Target, a dienelactone hydrolase domain-containing protein from Hypocreomycetidae: MLITESFVDVQTVANGKESTMRIYVFHPTIPGYPNARFPGVALFSEIYQVTGPVARFARQIAGHGYIVAAPSSYHDFVGPEPLKYDAADTDRGNDFKIQKTLESYDADSYKTVDHLLSLPTCTGLIGSTGMCLGGHLAFRAAV

Starting design, an 87-residue minibinder: FTVIAWFGPDEIIVWVFPDDDDDYDLDKADLFYLRRLDEDDDRPVEERPIILTARLGGRVRTYRGTRKELKALMRELFDRVERENFQ

The predicted pose of the binder on its target:
Amino acid sequence: MLITESFVDVQTVANGKESTMRIYVFHPTIPGYPNARFPGVALFSEIYQVTGPVARFARQIAGHGYIVAAPSSYHDFVGPEPLKYDAADTDRGNDFKIQKTLESYDADSYKTVDHLLSLPTCTGLIGSTGMCLGGHLAFRAAV
Amino acid sequence: FTVIAWFGPDEIIVWVFPDDDDDYDLDKADLFYLRRLDEDDDRPVEERPIILTARLGGRVRTYRGTRKELKALMRELFDRVERENFQ
Repeated sequence: MLITESFVDVQTVANGKESTMRIYVFHPTIPGYPNARFPGVALFSEIYQVTGPVARFARQIAGHGYIVAAPSSYHDFVGPEPLKYDAADTDRGNDFKIQKTLESYDADSYKTVDHLLSLPTCTGLIGSTGMCLGGHLAFRAAV
Repeated sequence: FTVIAWFGPDEIIVWVFPDDDDDYDLDKADLFYLRRLDEDDDRPVEERPIILTARLGGRVRTYRGTRKELKALMRELFDRVERENFQ
């Protein structure tokens, strides 16, 4: 199964302010079947946004026939580029986590799920997943 | 931990896997399963009684209530699991 990688930039509100959230999209493709439908999965990252390891996990999920949407969580503070796995950026990411409210995380989650549901290739079945912080966010998305 | 969830208007299912479970063993995972009490109940989802099954640490408990009540309970139970497993 082939995977098309792209992104969309969606408008959201963070702490009462306009913000643009990048959602990275990993879309499975079957040659000759452009209208094939797949369930959607929201993939939530750790404090480093969508890093190489997160993108690799997204490709593995999409390779099994899921449209994966992975939002870049800290659009409130920085651009969509991932943070580095070093001490300085770990401190930055932890600061963002402390500052970002649950309401802001929930708004981002709603926009991510809405994007998946808007896709004509989405069946309407939605799941979520993530590890640690991402696991907490995945639970919140489901409830 | 790792969370895998599926959710929609009629059902929510959530598995929570411990960090040391590389195989994602469903029998060892904590589980939350929210669904219709009666599969034949066609009333709007907000009006029908629903049921939550929670398996936490191998112990299964079942709760009945409204969707709002049981979602709030799921959040409370998950917060306890998070505190107990990651302190």

The site centred on the target strand from I126 to M131. The binder's first strand ran along it, and binder F1, V3, A5 and F7 made backbone hydrogen bonds with target C132, G130, S128 and I126, respectively. On one face of this pairing, binder W6 lay against target P39, V41 and Y66. On the other, the binder's sheet and helix gathered around the target segment from G135 to V143, a mostly helical and largely nonpolar stretch. All structures were predicted, and every outcome was computed from their interfaces rather than measured.

Each variant was compared with the incumbent, the best design up to that point, beginning with the starting design. Swaps always refer to the binder.

R36L, in the third strand, was predicted to be harmful. Neither the arginine nor the leucine kept up a contact with the target. Elsewhere, binder R75 came to rest on target F139 and binder F32 left it. Removing a charge may have affected the binder's own structure, but the contacts did not explain the result. R36 stayed.

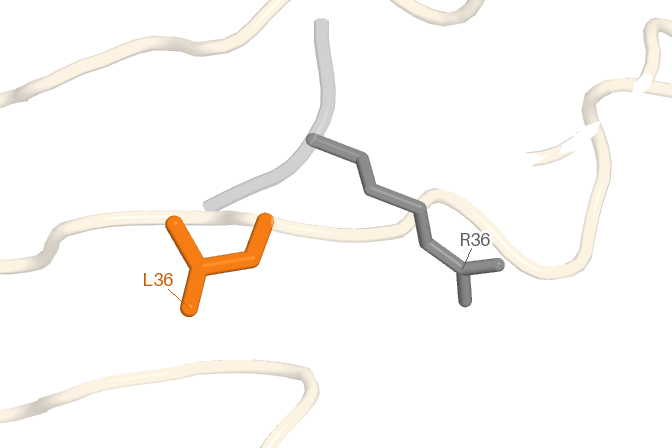
R36L, with no target residue near enough to draw; close-ups show the old side chain in gray, the new one in orange and target residues in blue. The close-ups each come from a single predicted structure, whose polar contacts are dashed; the description keeps to bonds found in a majority of the models.

E82I, in the helix, came out ahead in the prediction and became the incumbent. The glutamate had leaned on target H136, whereas the isoleucine had no lasting partner on the target. Binder F1 gained packing against target C132, and binder F32 lost target F139. Since the new side chain added no contact of its own, the benefit was probably indirect, perhaps from removing a charge beside a largely nonpolar interface.

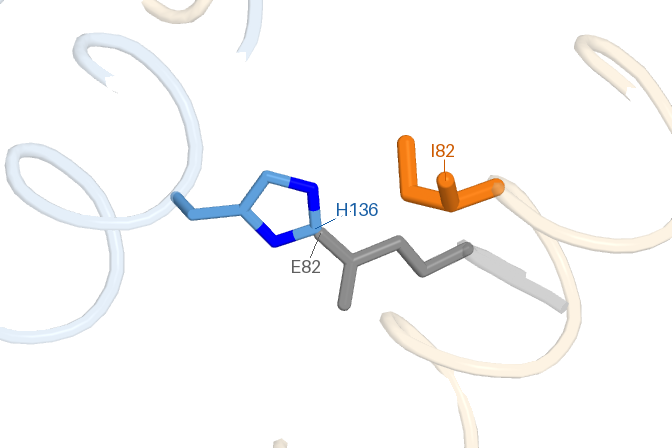
E82I, shown with target H136.

A5V, in the first strand, was predicted to be strongly deleterious. Valine preserved the backbone hydrogen bond with target S128 and added packing on target S128 and A142. Its neighbours gave ground, however: binder W6 lost target Y66 and G127, and binder F7 lost target S128. Valine usually suits a strand, but here its branched side chain may have wedged the partners apart where only a methyl group fitted. A5 was kept.

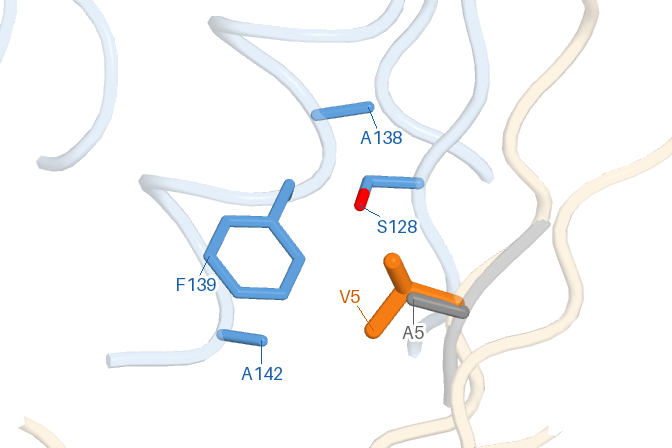
A5V, with target S128, A138, F139 and A142.

F7Y, further along that strand, came out far behind in the prediction. Like phenylalanine, tyrosine bonded through its backbone to target I126 and lay against target I126, G127, S128, A141 and A142. The unchanged contacts offered no explanation. One possibility was that the added hydroxyl had to shed water without finding a hydrogen-bond partner. The swap was dropped.

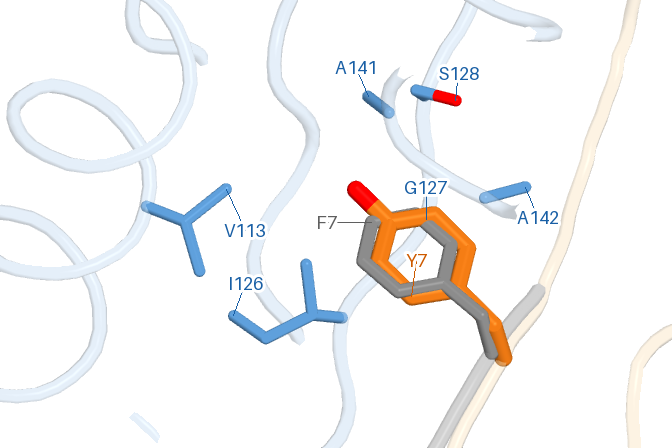
F7Y among target V113, I126, G127, S128, A141 and A142.

T2H, at the start of the first strand, was predicted to be neutral. Threonine had touched only target M131. Histidine kept that contact, reached target F57 and G130, and formed a hydrogen bond with target T129. The wider footprint brought no advantage, possibly because the cost of partly burying a polar ring offset it, and the incumbent retained T2.

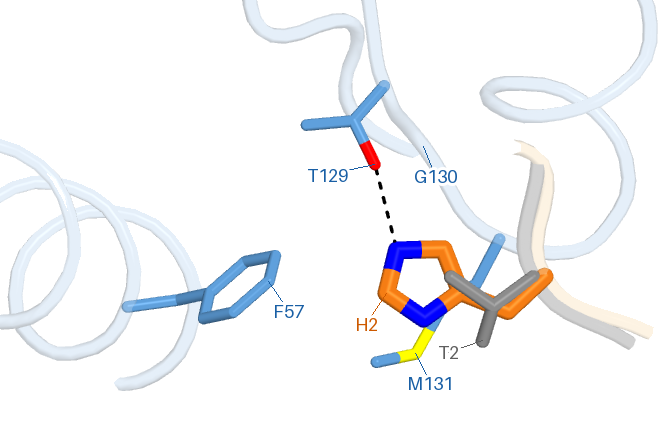
T2H, with target F57, T129, G130 and M131.

F1Y, in the N-terminal loop, was predicted to be deleterious. Tyrosine held on to the backbone pairing with target C132 and the packing on target C132 and G135, and it added hydrogen bonds to the backbone of target C132 and H136. Such bonds replace ones made with water, so they may not have repaid the cost of bringing a hydroxyl into the interface. F1 remained.

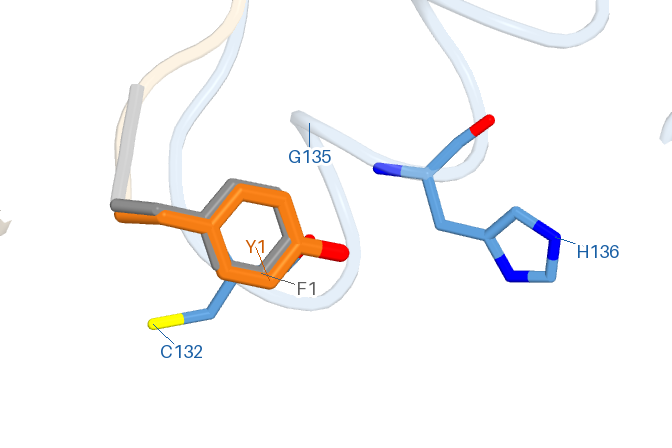
F1Y beside target C132, G135 and H136.

I12M+F78A, in the second strand and the helix, came out behind in the prediction and was set aside. Methionine touched target A142 as isoleucine had, while alanine kept target F139 but lost the ring's contact with target H136. Binder V16 and F32 moved onto target F139 as binder M74 left it. Binder D79 gained a hydrogen bond to target H136, and binder K71 lost its bond to the backbone of target V143. The interface appeared to repack around the missing ring, but this variant could not assign the loss to either swap.

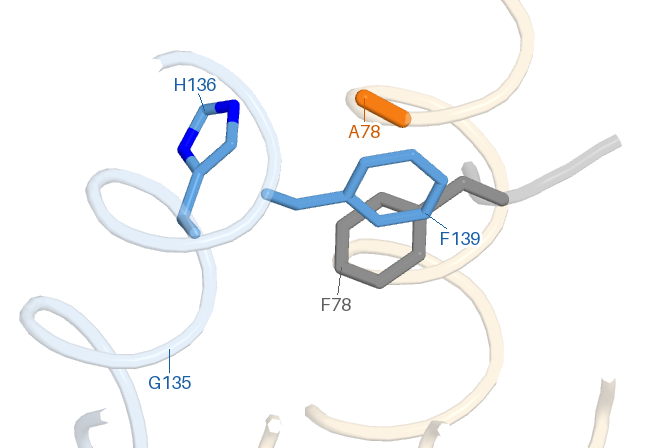
F78A from I12M+F78A, with target G135, H136 and F139.

L34F+R75M, in the third strand and the helix, was predicted to be harmful. Leucine had made no consistent contact, but the new phenylalanine reached target V143. Methionine kept the arginine's contact with target F139 and gave up V143. Binder K71 lost both its packing and its hydrogen bond at target V143, whose backbone bonded to binder R67 instead, and binder F32 replaced M74 on target F139. The helix may have been displaced, though the two swaps were not separated. Neither was carried forward.

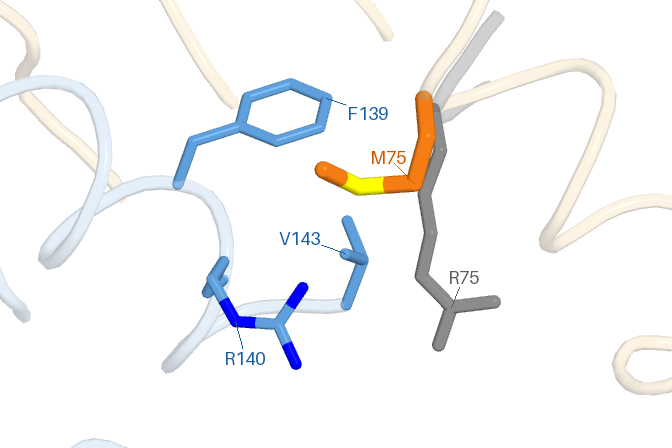
R75M from L34F+R75M, with target F139, R140 and V143.

F1Y+F7I, at opposite ends of the paired stretch, was predicted to be severely harmful and was discarded. The original phenylalanines had paired with target C132 and I126 and packed against the target helix. The variant could not be placed reliably on the target, so its contacts were unknown. F1Y alone had carried a smaller penalty, which suggested that isoleucine at position 7 added to the damage.

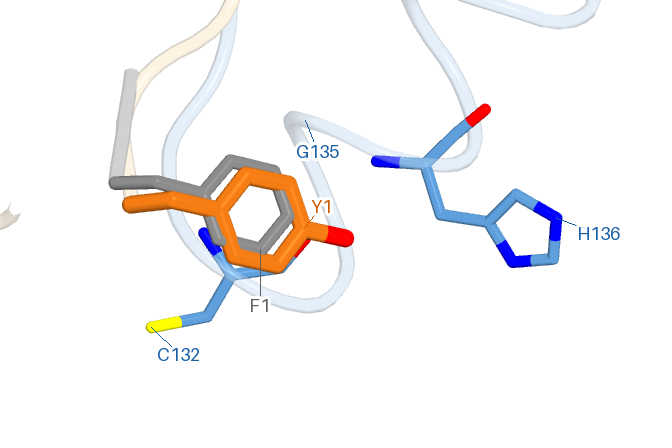
F1Y from F1Y+F7I, with target C132, G135 and H136.

F7D fell far behind the incumbent in the prediction. Again the position of the binder was too uncertain to read contacts from. Phenylalanine had occupied a mostly nonpolar patch including target I126, A141 and A142, where a carboxylate would plausibly lose water and find no countercharge. F7 stayed.

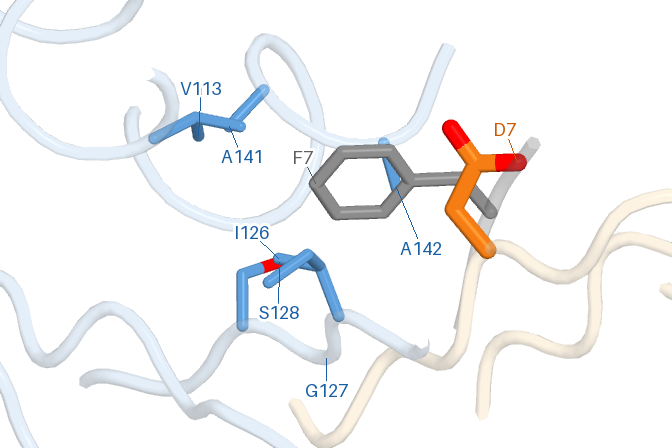
F7D, with target V113, I126, G127, S128, A141 and A142.

F78A+I82V, a turn apart on the helix, was predicted to be harmless but no improvement, and was not adopted. Alanine again kept target F139 and lost H136, but valine now touched that histidine, which isoleucine had not steadily done. Binder V16 and F32 took over from M74 on target F139, and binder R75 reached target R140. These contacts may have compensated for the missing ring.

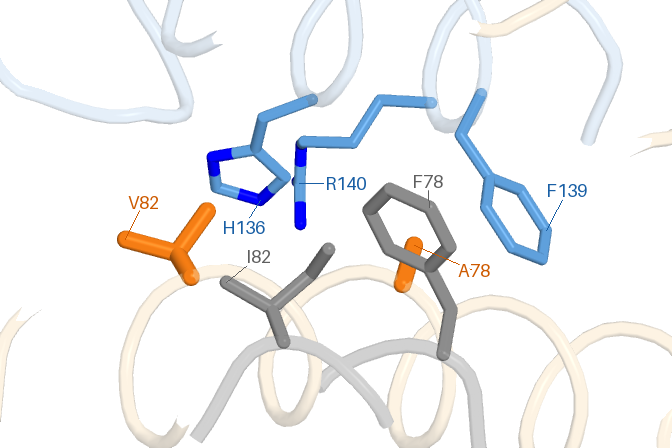
F78A+I82V, with the old binder laid onto the new pose and target H136, F139 and R140 drawn.

I50M, in the fourth strand, was predicted to be beneficial and joined E82I in the incumbent. Neither residue at position 50 engaged the target persistently. Binder I12 gained packing on target V143, the hydrogen bond to that residue's backbone passed from binder K71 to R75, and binder M74 left target F139. The flexible methionine may have let the binder settle differently, but no direct contact accounted for the gain.

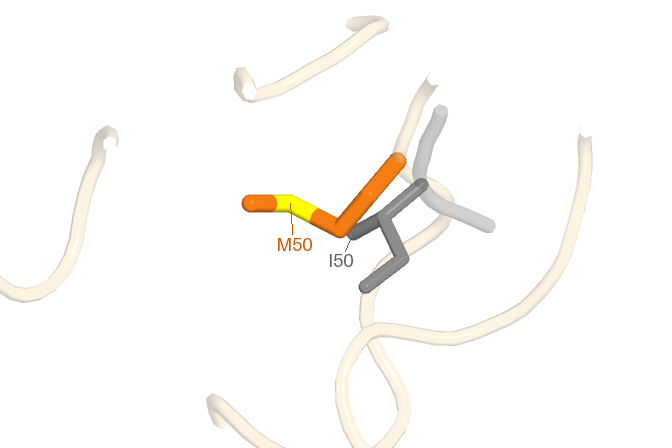
I50M, with no target residue close enough to be drawn.

I4F+F86Y, in the first strand and the C-terminal loop, was predicted to be helpful, and both swaps entered the incumbent. Isoleucine had only grazed target S128 and T129, whereas phenylalanine rested against target F57 and T129. Position 86 had no stable target contact before or after. An aromatic ring reaching target F57 was the likelier source of the benefit, but neither swap was tried alone.

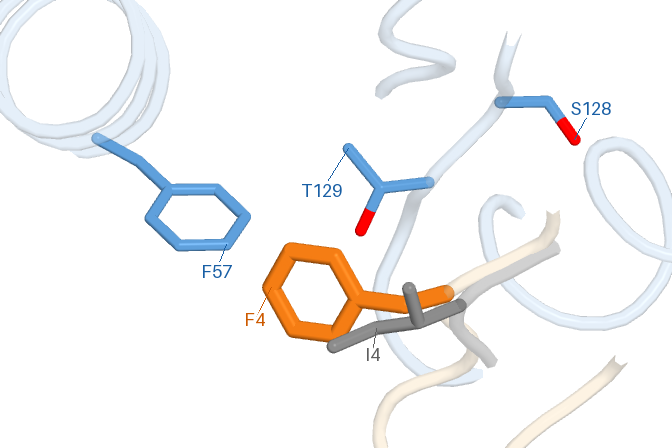
I4F from I4F+F86Y, with target F57, S128 and T129.

V14L, in the second strand, came out level in the prediction. Both side chains lay on target F139, and binder K71 regained its hydrogen bond to the backbone of target V143. The position seemed to have room for a slightly longer aliphatic group without profiting from it, so V14 remained.

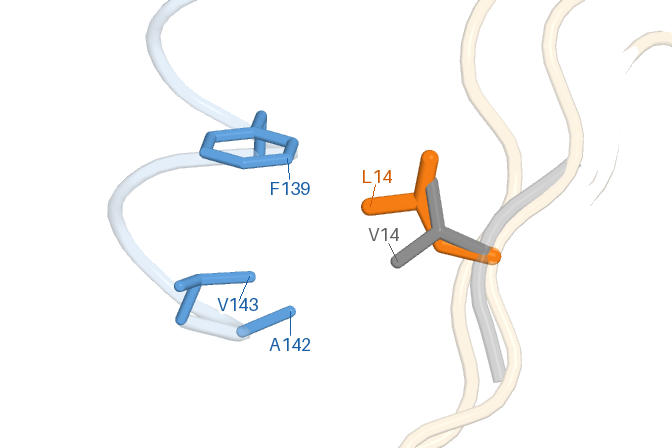
V14L near target F139, A142 and V143.

W6F, in the first strand, was predicted to be neutral. Tryptophan had spanned target P39, V41, Y66, L125, I126 and G127. Phenylalanine covered only Y66, I126 and G127 of that patch, and binder F7 lost target S128. The smaller ring apparently supplied the packing that mattered, although the incumbent kept W6.

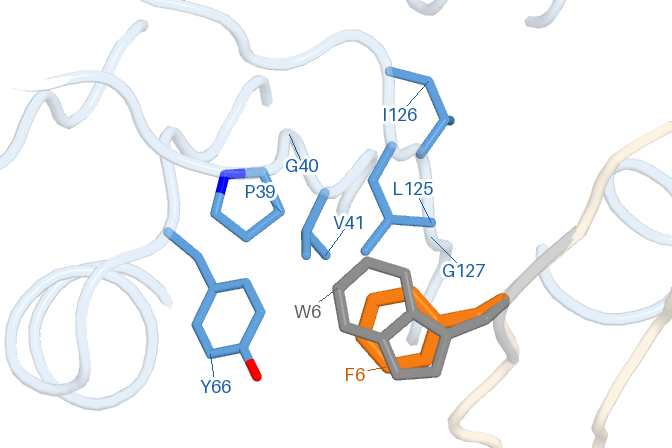
W6F, with target P39, G40, V41, Y66, L125, I126 and G127.

F7S came out about even with the incumbent in the prediction and was not taken up. Serine gave up the backbone pairing with target I126 and all the ring's packing except on target A142, to whose backbone it formed a hydrogen bond. Binder I12 also lost target A142. The ring therefore appeared dispensable here, perhaps because a small, uncharged side chain could satisfy its hydroxyl. Tyrosine, isoleucine and aspartate had been tried before I50M and I4F+F86Y, so the newer background may also have been more forgiving.

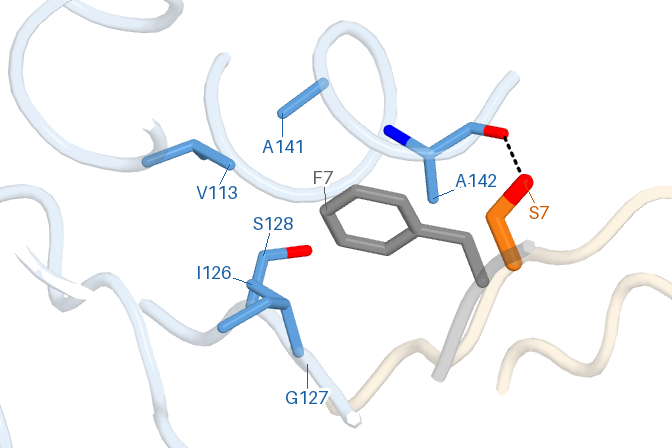
F7S among target V113, I126, G127, S128, A141 and A142.

F78L, in the helix, was predicted to be highly deleterious, and F78 was retained. Leucine kept target F139 but lost H136. Binder F32 and M74 moved onto target F139, while binder R75 lost its hydrogen bond to the backbone of target V143. Size alone could not explain this, since alanine had been tolerated alongside I82V. In that variant binder V82 had packed against target H136, whereas neither position did so here or in I12M+F78A. Covering the histidine may have been what counted, though the backgrounds differed.

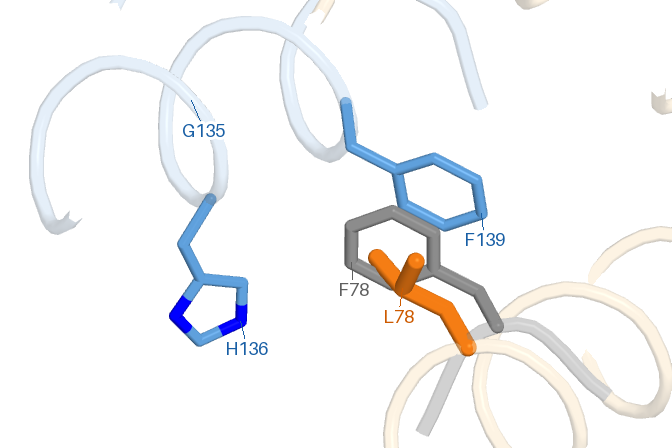
F78L, with target G135, H136 and F139.

The best design overall carried I4F+I50M+E82I+F86Y. It came out far ahead of the starting design in the prediction, with a confidently modelled interface.

Final design: FTVFAWFGPDEIIVWVFPDDDDDYDLDKADLFYLRRLDEDDDRPVEERPMILTARLGGRVRTYRGTRKELKALMRELFDRVIRENYQ

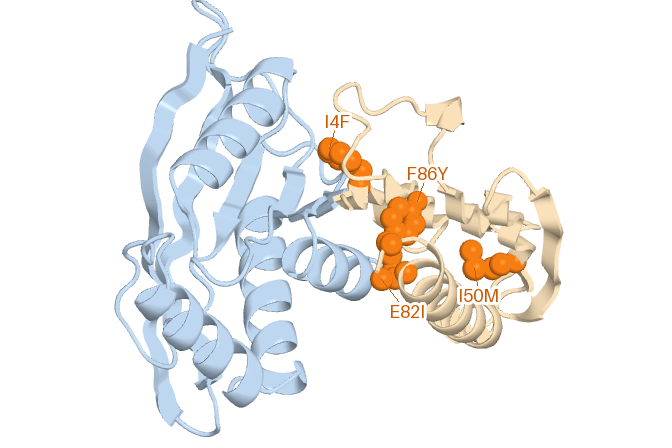
The whole final complex, with the target in pale blue, the binder in pale orange and the side chains that differ from the start as orange spheres.

The predictions favored a binder strand paired with the target backbone from I126 to C132, with nonpolar side chains on both faces. On the binder, that meant phenylalanine over tyrosine at position 1, a small alanine at 5, probably an aromatic ring at 4 against target F57, and either tryptophan or phenylalanine at 6. Binder V3 also carried the pairing but was never varied. Position 7 accepted phenylalanine or, in the final background, serine, while position 2 took threonine or histidine.

Against the target helix, the predictions favored valine or leucine at binder position 14 and nonpolar cover for target H136 and F139, supplied by binder F78, with binder K71, M74 and R75 around target V143. Methionine at binder position 50 and isoleucine at 82 helped without steady contacts of their own. The swaps most clearly to avoid were A5V, F7Y, F7D and F78L, followed by F1Y and R36L. Extra contacts alone were a poor guide to predicted binding, particularly when they brought a polar group into the interface or cost neighbouring residues their packing.